# Designing a minibinder against a YCII-like protein

The starting design was an 89-residue minibinder that could not be placed reliably on its target, a YCII-like domain-containing protein from Clostridium acidurici. The target sequence may represent a single domain.

Target: MQIITIYIRIYADDKKLKGVKAMILYVTILETIDAEKDNEVLEEHIAFLNQKLEEGTLVAKGPFTDHTGGLMIYKANSIDEARKIIETDPAVRDNTRKISLLKEWKSTLEV

Starting design: SEILLEIMLLIKEKGYSYDEYVYVLLKKDKNGKWVIKERSKKLSDKFLDKLVDEATQEVIDMLNSGELEPNIKELEITIKDIEVKEDNQ

In silico complex, binder last:
Amino acid sequence: MQIITIYIRIYADDKKLKGVKAMILYVTILETIDAEKDNEVLEEHIAFLNQKLEEGTLVAKGPFTDHTGGLMIYKANSIDEARKIIETDPAVRDNTRKISLLKEWKSTLEV
Amino acid sequence: SEILLEIMLLIKEKGYSYDEYVYVLLKKDKNGKWVIKERSKKLSDKFLDKLVDEATQEVIDMLNSGELEPNIKELEITIKDIEVKEDNQ
Repeated sequence: MQIITIYIRIYADDKKLKGVKAMILYVTILETIDAEKDNEVLEEHIAFLNQKLEEGTLVAKGPFTDHTGGLMIYKANSIDEARKIIETDPAVRDNTRKISLLKEWKSTLEV
Repeated sequence: SEILLEIMLLIKEKGYSYDEYVYVLLKKDKNGKWVIKERSKKLSDKFLDKLVDEATQEVIDMLNSGELEPNIKELEITIKDIEVKEDNQ
């Protein structure tokens, strides 16, 4: 049995489309280093990401279609704060993925 | 005038959960109707992809009917929960 919940946020104001909070975007790539262990922690990893989405700390996430890992975009006040948040992700904490990229990002998409 | 939809699907299965998200950019056509300008991706799971299409169209219909008429700078909408039986394969 599957339960699917659909959430939609609508952004209609150009100023809001650019993000009204003065927080910095950080793009990270979490590269899978142990696929079997990664599968074992997947539910906890997704729960962490969903919690961060609900908090507004995470603004985007998605797996790569080649299954090598995923990309996430976090809001934080500094790269050190972003790293601390990302390191609490169960996949990073348990060393099933590693941070292969973490950079401040100035988006042309208004996230 | 453009509207950005951030569509998130939270999928719960026995023993694990995951999410998918899709961004859809809407614009008005020459007749003043909201239409899809761009969609960020197609989901590999065809059932989930269809749900995104249906959710997107439901928002478009509400915008075009006037049921959803933003008179402020932003809106948040939760569409619904869906229960689906698991396929046996």

All structures and outcomes here were computed, and none was tested by experiment. Each variant was made from the working design, the best one up to that point, and compared with it.

## The binder's loops, strands and first helix

Ser17Tyr+Val84Tyr was expected to leave affinity about the same. It put aromatic rings in the binder's second strand and in a loop near its C-terminus, but the binding mode remained uncertain. The starting design was retained.

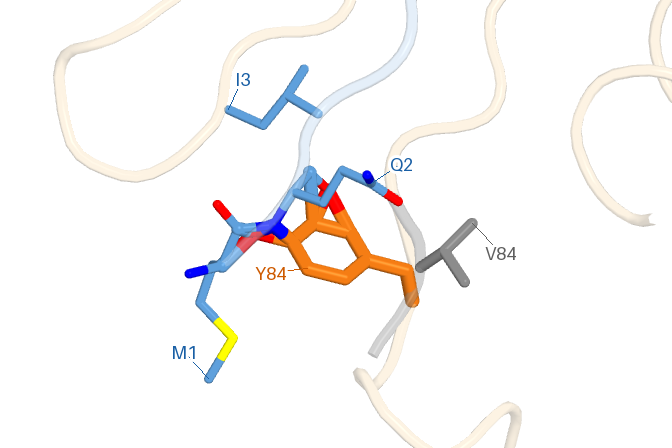
Val84Tyr near target Met1, Gln2 and Ile3, with the old binder overlaid on the new pose and the old side chain in gray, the new one in orange and target residues in blue. Here and below, any dashes link polar atoms that lie close in one sampled model; the description keeps to bonds found in a majority of the models.

Glu86Ser also made no appreciable difference to expected affinity. The small, neutral serine only grazed target Met1, and the substitution was not kept.

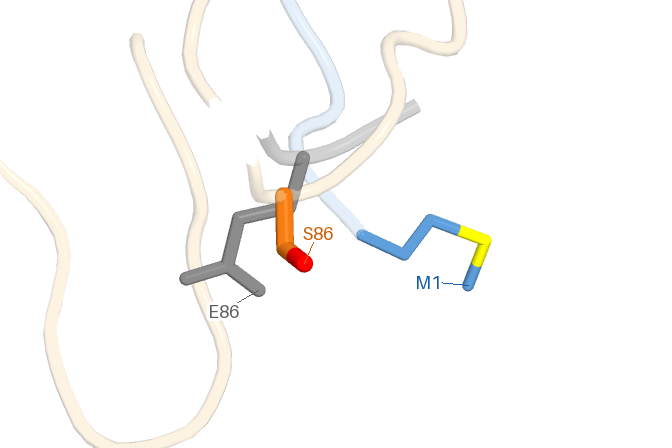
Glu86Ser beside target Met1, with the old binder overlaid on the new pose.

Leu10Asn+Lys80Val was expected to enhance affinity, and it became the working design. In the now defined pose, Asn10 in the binder's first strand formed a backbone hydrogen bond with target Thr5, as paired β-strands do. Val80, in a loop, lay lightly against target Ile4, Thr5 and Ile6. Removing a charge beside these mostly nonpolar residues may have helped, but neither substitution was tested alone.

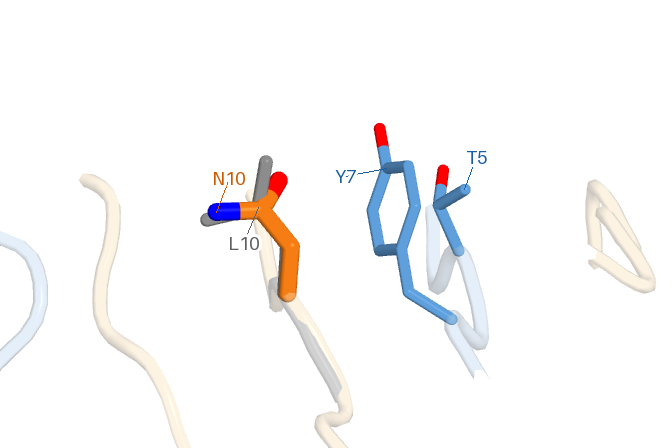
Leu10Asn near target Thr5 and Tyr7, with the old binder overlaid on the new pose.

With Phe47Tyr, expected affinity was essentially unchanged. Either ring, projecting from the binder's first helix, rested against target Ile4, so the added hydroxyl appeared to offer little. Binder Glu74 gained contact with target Lys16, while binder Glu83 and Val84 lost theirs with target Met1 and Gln2. Phe47 stayed.

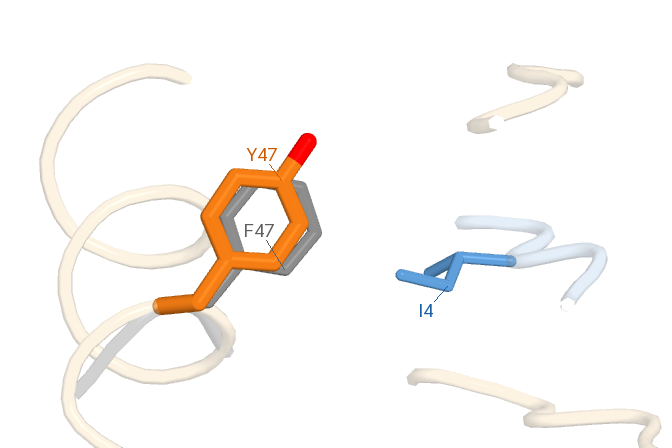
Phe47Tyr beside target Ile4, with the old binder overlaid on the new pose.

## Around target Arg9 and the neighbouring strands

Glu6Asp+Ile11Leu+Leu68Ile was expected to reduce affinity and was set aside. In the binder's first strand, Glu6 had made a backbone hydrogen bond and a salt bridge with target Arg9, and Ile11 had nestled against target Gln2 and Ile4. Loop residue Leu68 had only brushed target Ile10. The variant could no longer be placed reliably, perhaps because aspartate has a shorter reach or because leucine favors strands less than isoleucine does.

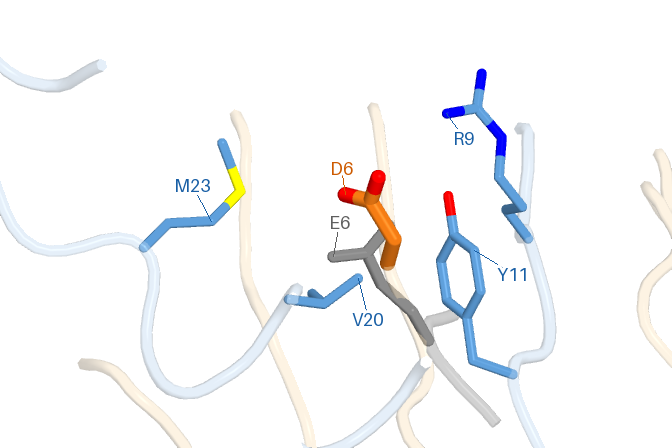
Glu6Asp with target Arg9, Tyr11, Val20 and Met23.

Lys41Arg+Leu68Ile+Ile77Leu was expected to enhance affinity greatly, and all three substitutions were carried forward. Lys41, in a binder loop, had found no lasting partner, whereas Arg41 lay against target Glu104 and formed a salt bridge with it. Arginine's broad guanidinium group suits a carboxylate, making this a plausible source of the gain, though it was not isolated. Binder residue 68 still only brushed target Ile10, and the light contacts of residue 77, in the fourth strand, shifted from target residues 6–8 to 8–10. Binder Leu4 also gained contact with target Lys21.

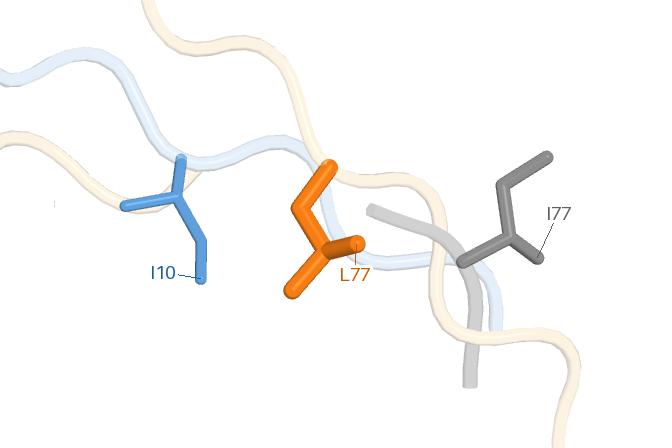
Ile77Leu near target Ile10, with the old binder overlaid on the new pose.

Glu6Tyr+Ile11Gln was expected to reduce affinity sharply, and it was dropped. It removed the binder's acidic partner for target Arg9 and put a polar amide where isoleucine had met target Gln2 and Ile4. Either change might have undermined the pose, which became uncertain.

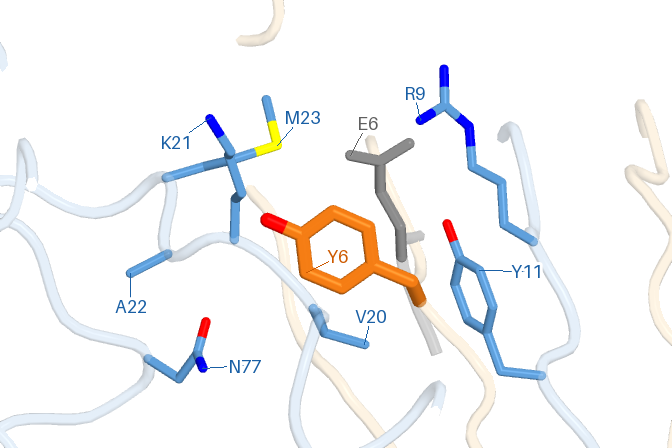
Glu6Tyr with nearby target residues including Arg9, Tyr11, Val20 and Met23.

A large reduction in affinity was also expected for Ile3Val+Val80Leu, which was not kept. Binder Ile3, in the first strand, had sat firmly against target Ala12, but the shorter valine only skimmed target Ile10, Tyr11, Ala12 and Leu17. Binder residue 80 remained marginal, now near target Ile4 and Thr5 instead of Thr5 and Ile6, and binder Leu4 lost target Lys21. This suggested looser packing at that end of the strand.

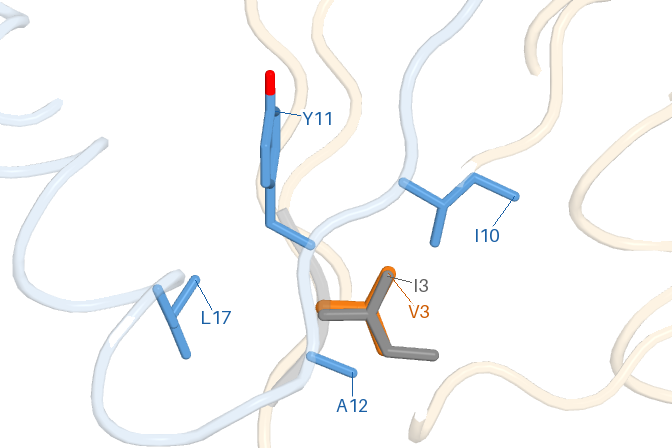
Ile3Val among target Ile10, Tyr11, Ala12 and Leu17.

Glu6Val+Lys73His+Asp81Met was expected to reduce affinity substantially and was discarded. No dependable pose remained. Binder loop residues Lys73 and Asp81 had made only glancing contacts, with target Asp13 and Thr5 respectively. The likelier cause was therefore Val6, which could not form a salt bridge with target Arg9, although the effects could not be separated.

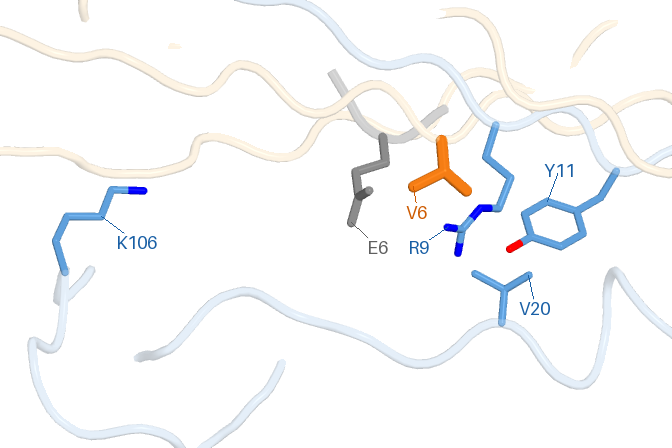
Glu6Val with target Arg9, Tyr11, Val20 and Lys106.

For Glu76Asp+Leu77Ile+Asp81Ile, the expectation was again much lower affinity, so the working design stood. In the binder's fourth strand, Asp76 kept the salt bridge to target Arg9 but lost the glutamate's close packing. Binder Ile77 and Ile81 replaced faint contacts with backbone hydrogen bonds to target Ile8 and Ile4, and binder Glu83 gained one to target Gln2. However, binder Arg41 lost its salt bridge with target Glu104, binder Ser40 its backbone bond with target Ile79, and binder Leu4 its contact with target Lys21. The new strand pairing apparently did not make up for these losses.

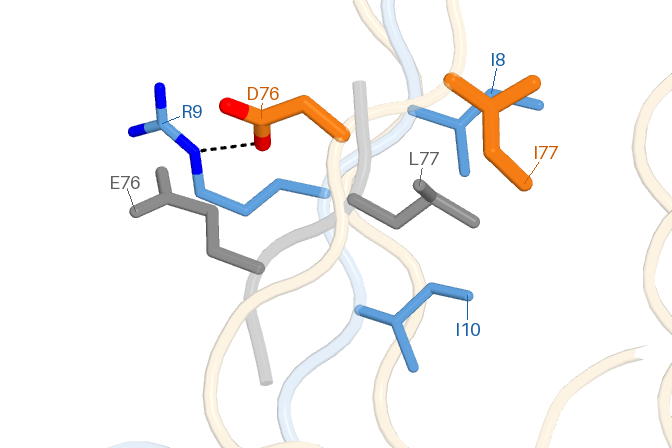
Leu77Ile and Glu76Asp beside target Ile8, Arg9 and Ile10, with the old binder overlaid on the new pose.

## Along the binder's first strand

Leu4Val+Glu6Gln+Asn71His was expected to reduce affinity markedly and was not adopted. Binder Leu4 had bonded through its backbone to target Tyr11 while fitting against that residue and Leu17, Val20 and Lys21 of a target helix. Valine offered less reach there, and glutamine kept the size of binder Glu6 without its charge. Binder loop residue Asn71 had had no consistent contact, so the first two changes more plausibly explained why the pose became unreliable.

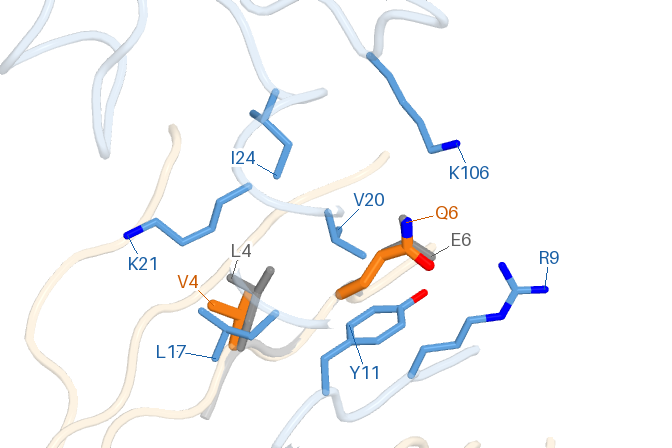
Leu4Val and Glu6Gln near target Arg9, Tyr11, Leu17, Val20 and Lys21, with the variant overlaid on the earlier design's pose.

Expected affinity fell steeply with Glu6Phe+Asn10Lys+Val80Lys, which was also dropped. The binder lost its acid opposite target Arg9, gained a positive charge opposite target Thr5, and regained the starting lysine near target Thr5 and Ile6. Its position became uncertain, and any of these changes could have contributed.

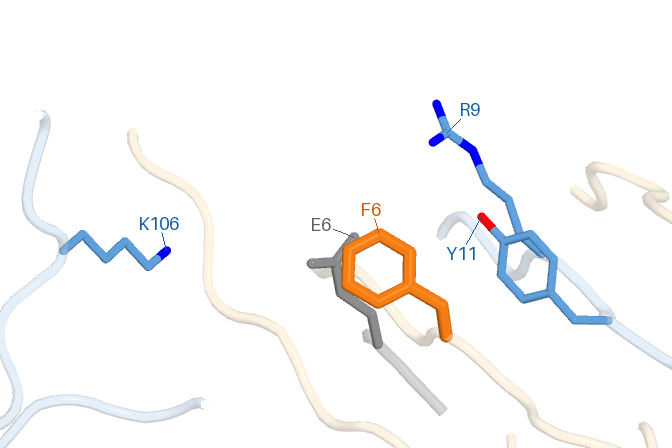
Glu6Phe with target Arg9, Tyr11 and Lys106.

Leu5Gly+Asn10Arg was expected to reduce affinity severely and was rejected. Glycine removed the binder side chain that had covered target Ile10, and it tends to destabilize strands. Arginine put a long, charged side chain where binder Asn10 had paired with target Thr5. Again, no binding mode could be assigned with confidence.

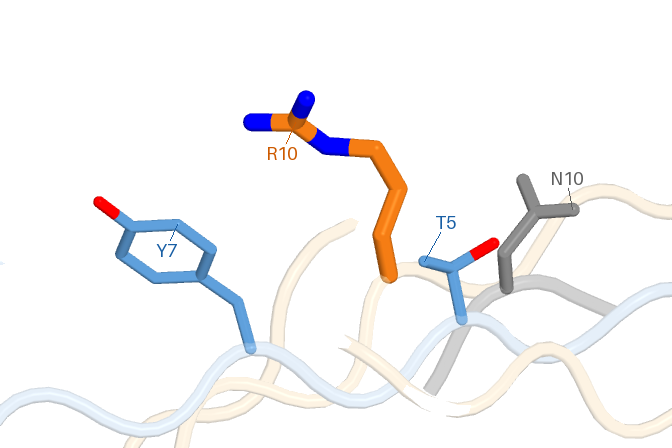
Asn10Arg near target Thr5 and Tyr7.

Glu13Lys alone was expected to reduce affinity greatly, so Glu13 was retained. Lysine still lay against target Gln2 but lost the hydrogen bond to it, plausibly because its amino group cannot accept one as a carboxylate can. Binder Leu4, Tyr21 and Tyr23 also lost contact with target Lys21, Lys106 and Ile24 respectively, suggesting that the disturbance spread across the interface.

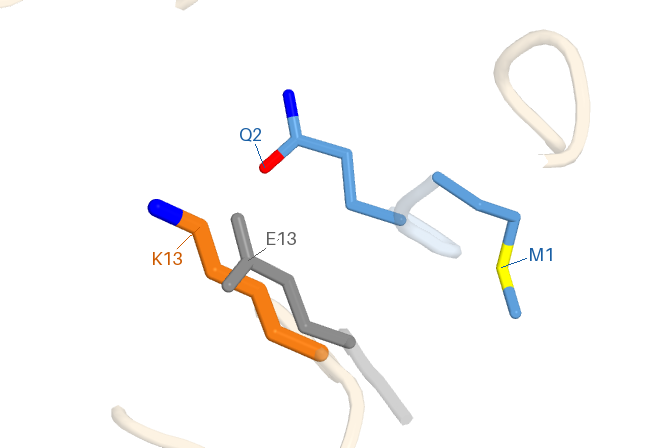
Glu13Lys beside target Met1 and Gln2.

Ile7Leu brought a large expected reduction in affinity and was not kept. The leucine maintained contact with target Ile8 and added target Ile6, so local contacts did not explain the result. Elsewhere the binder made new contacts with target Tyr11, Val20 and Lys106, but its Leu4 lost target Lys21, its Glu38 lost target Asn77, and its Ser40 lost a hydrogen bond to target Glu104. The β-branched isoleucine may have held the strand in a better shape.

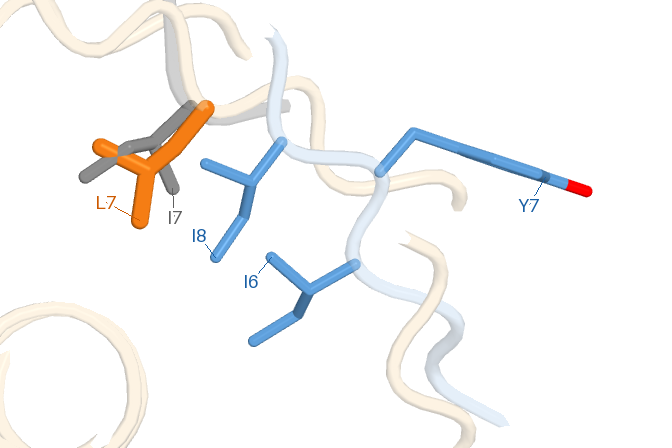
Ile7Leu with target Ile6, Tyr7 and Ile8.

## The flanks of the interface

Lys73Asp was expected to enhance affinity, and it entered the working design. The binder's loop lysine had only just reached target Asp13, whereas aspartate formed a salt bridge with Lys16 in a target helix. As this was the sole substitution, the gain belonged to it, probably because it presented an opposite charge to that target lysine.

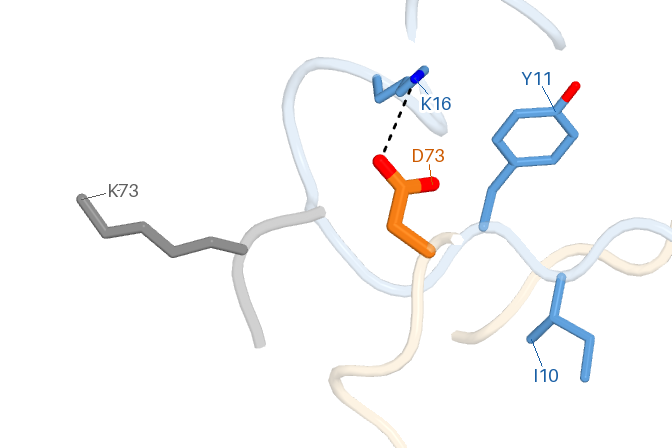
Lys73Asp near target Ile10, Tyr11 and Lys16, with the old binder overlaid on the new pose.

Ile3Leu+Arg41His was expected to reduce affinity considerably and was set aside. Binder Leu3 kept contact with target Ala12 and added target Ile10, but His41, shorter than arginine and mostly neutral, no longer engaged target Glu104. The binder gained contacts with target Tyr7 and Tyr11, while its Tyr23 lost target Ile24 and its Glu38 lost target Asn77 and Ser78. The missing salt bridge was a likely contributor, though not an isolated one.

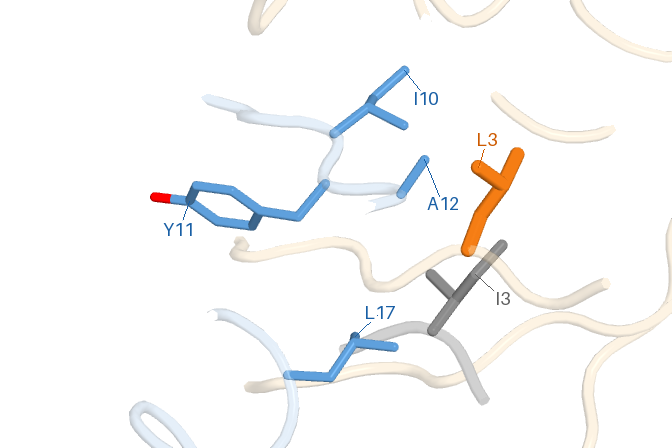
Ile3Leu among target Ile10, Tyr11, Ala12 and Leu17.

Glu13Gln+Leu25Val+Asp81Asn was expected to reduce affinity by a wide margin and was not adopted. Binder Gln13 stayed against target Gln2 without the hydrogen bond, as lysine had. Val25, in the binder's second strand, lost the leucine's slight contacts with target Lys21 and Asn77, while binder Asn81 settled more closely on target Thr5. Binder Ile3 also lost its packing with target Ala12, and binder Glu38 its contacts with target Asn77 and Ser78. The result was consistent with a preference for an acid at binder position 13.

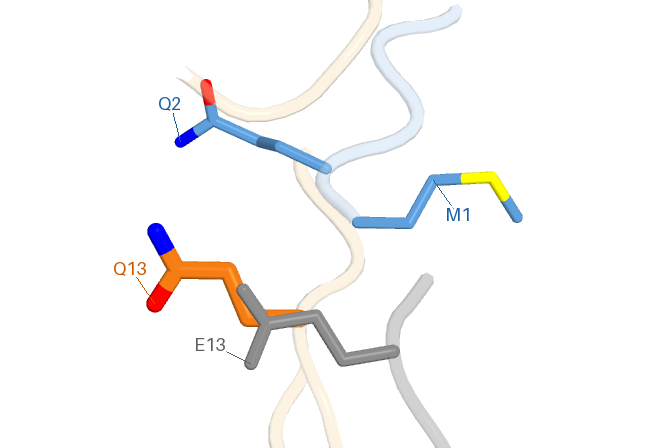
Glu13Gln beside target Met1 and Gln2.

## The final design and the target's preferences

The best design carried Leu10Asn+Lys41Arg+Leu68Ile+Lys73Asp+Ile77Leu+Lys80Val. It had a confidently modelled interface and was expected to have far higher affinity than the starting design.

Final design: SEILLEIMLNIKEKGYSYDEYVYVLLKKDKNGKWVIKERSRKLSDKFLDKLVDEATQEVIDMLNSGEIEPNIDELELTIVDIEVKEDNQ

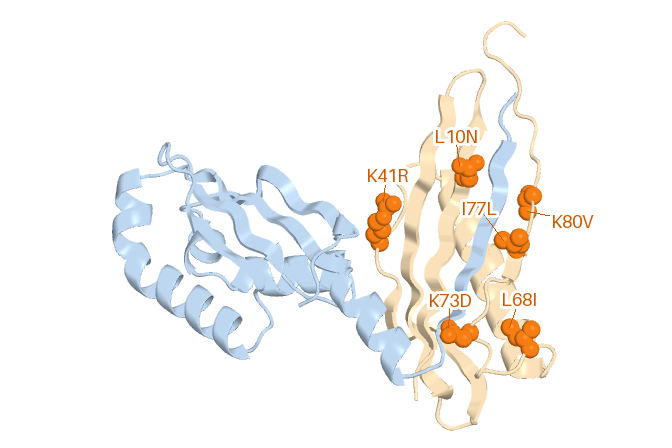
The whole final complex, with the target in pale blue, the binder in pale orange and the side chains that differ from the start as orange spheres.

The predictions favored a binder strand running antiparallel to the target's N-terminal strand. Binder Leu4, Glu6, Met8, Asn10 and Lys12 made backbone hydrogen bonds with target Tyr11, Arg9, Tyr7, Thr5 and Ile3 respectively. Between them, hydrophobic binder Leu5, Ile7, Leu9 and Ile11 met target Ile10, Ile8, Ile6 and Ile4. Nonpolar Phe47, Leu48, Leu51, Ala55 and Val59 from the binder's helix also covered target Ile4, Ile6 and Ile8. At one end of the strand, binder Ile3 sat on target Ala12 and binder Leu4 reached the target helix.

Around this core, the predictions favored specific polar partners: binder Asp73 for target Lys16, Arg41 for target Glu104 and Glu13 for target Gln2, with Glu38 and Ser40 holding target residues 77–79. Glutamate also appeared preferable at binder position 6, since every variant replacing it lost a reliable pose. All of those carried other substitutions, however, and its salt bridge with target Arg9 was not evident in the final model.

The clearest changes to avoid were leucine at binder position 7 and lysine at 13, each predicted to be very costly alone. Combined variants also argued, less directly, against smaller side chains at binder positions 3 to 5, positive charges at 10, and histidine at 41. New contacts were not enough when established ones were lost, and the predictions favored keeping the paired strand and its flanking contacts intact together.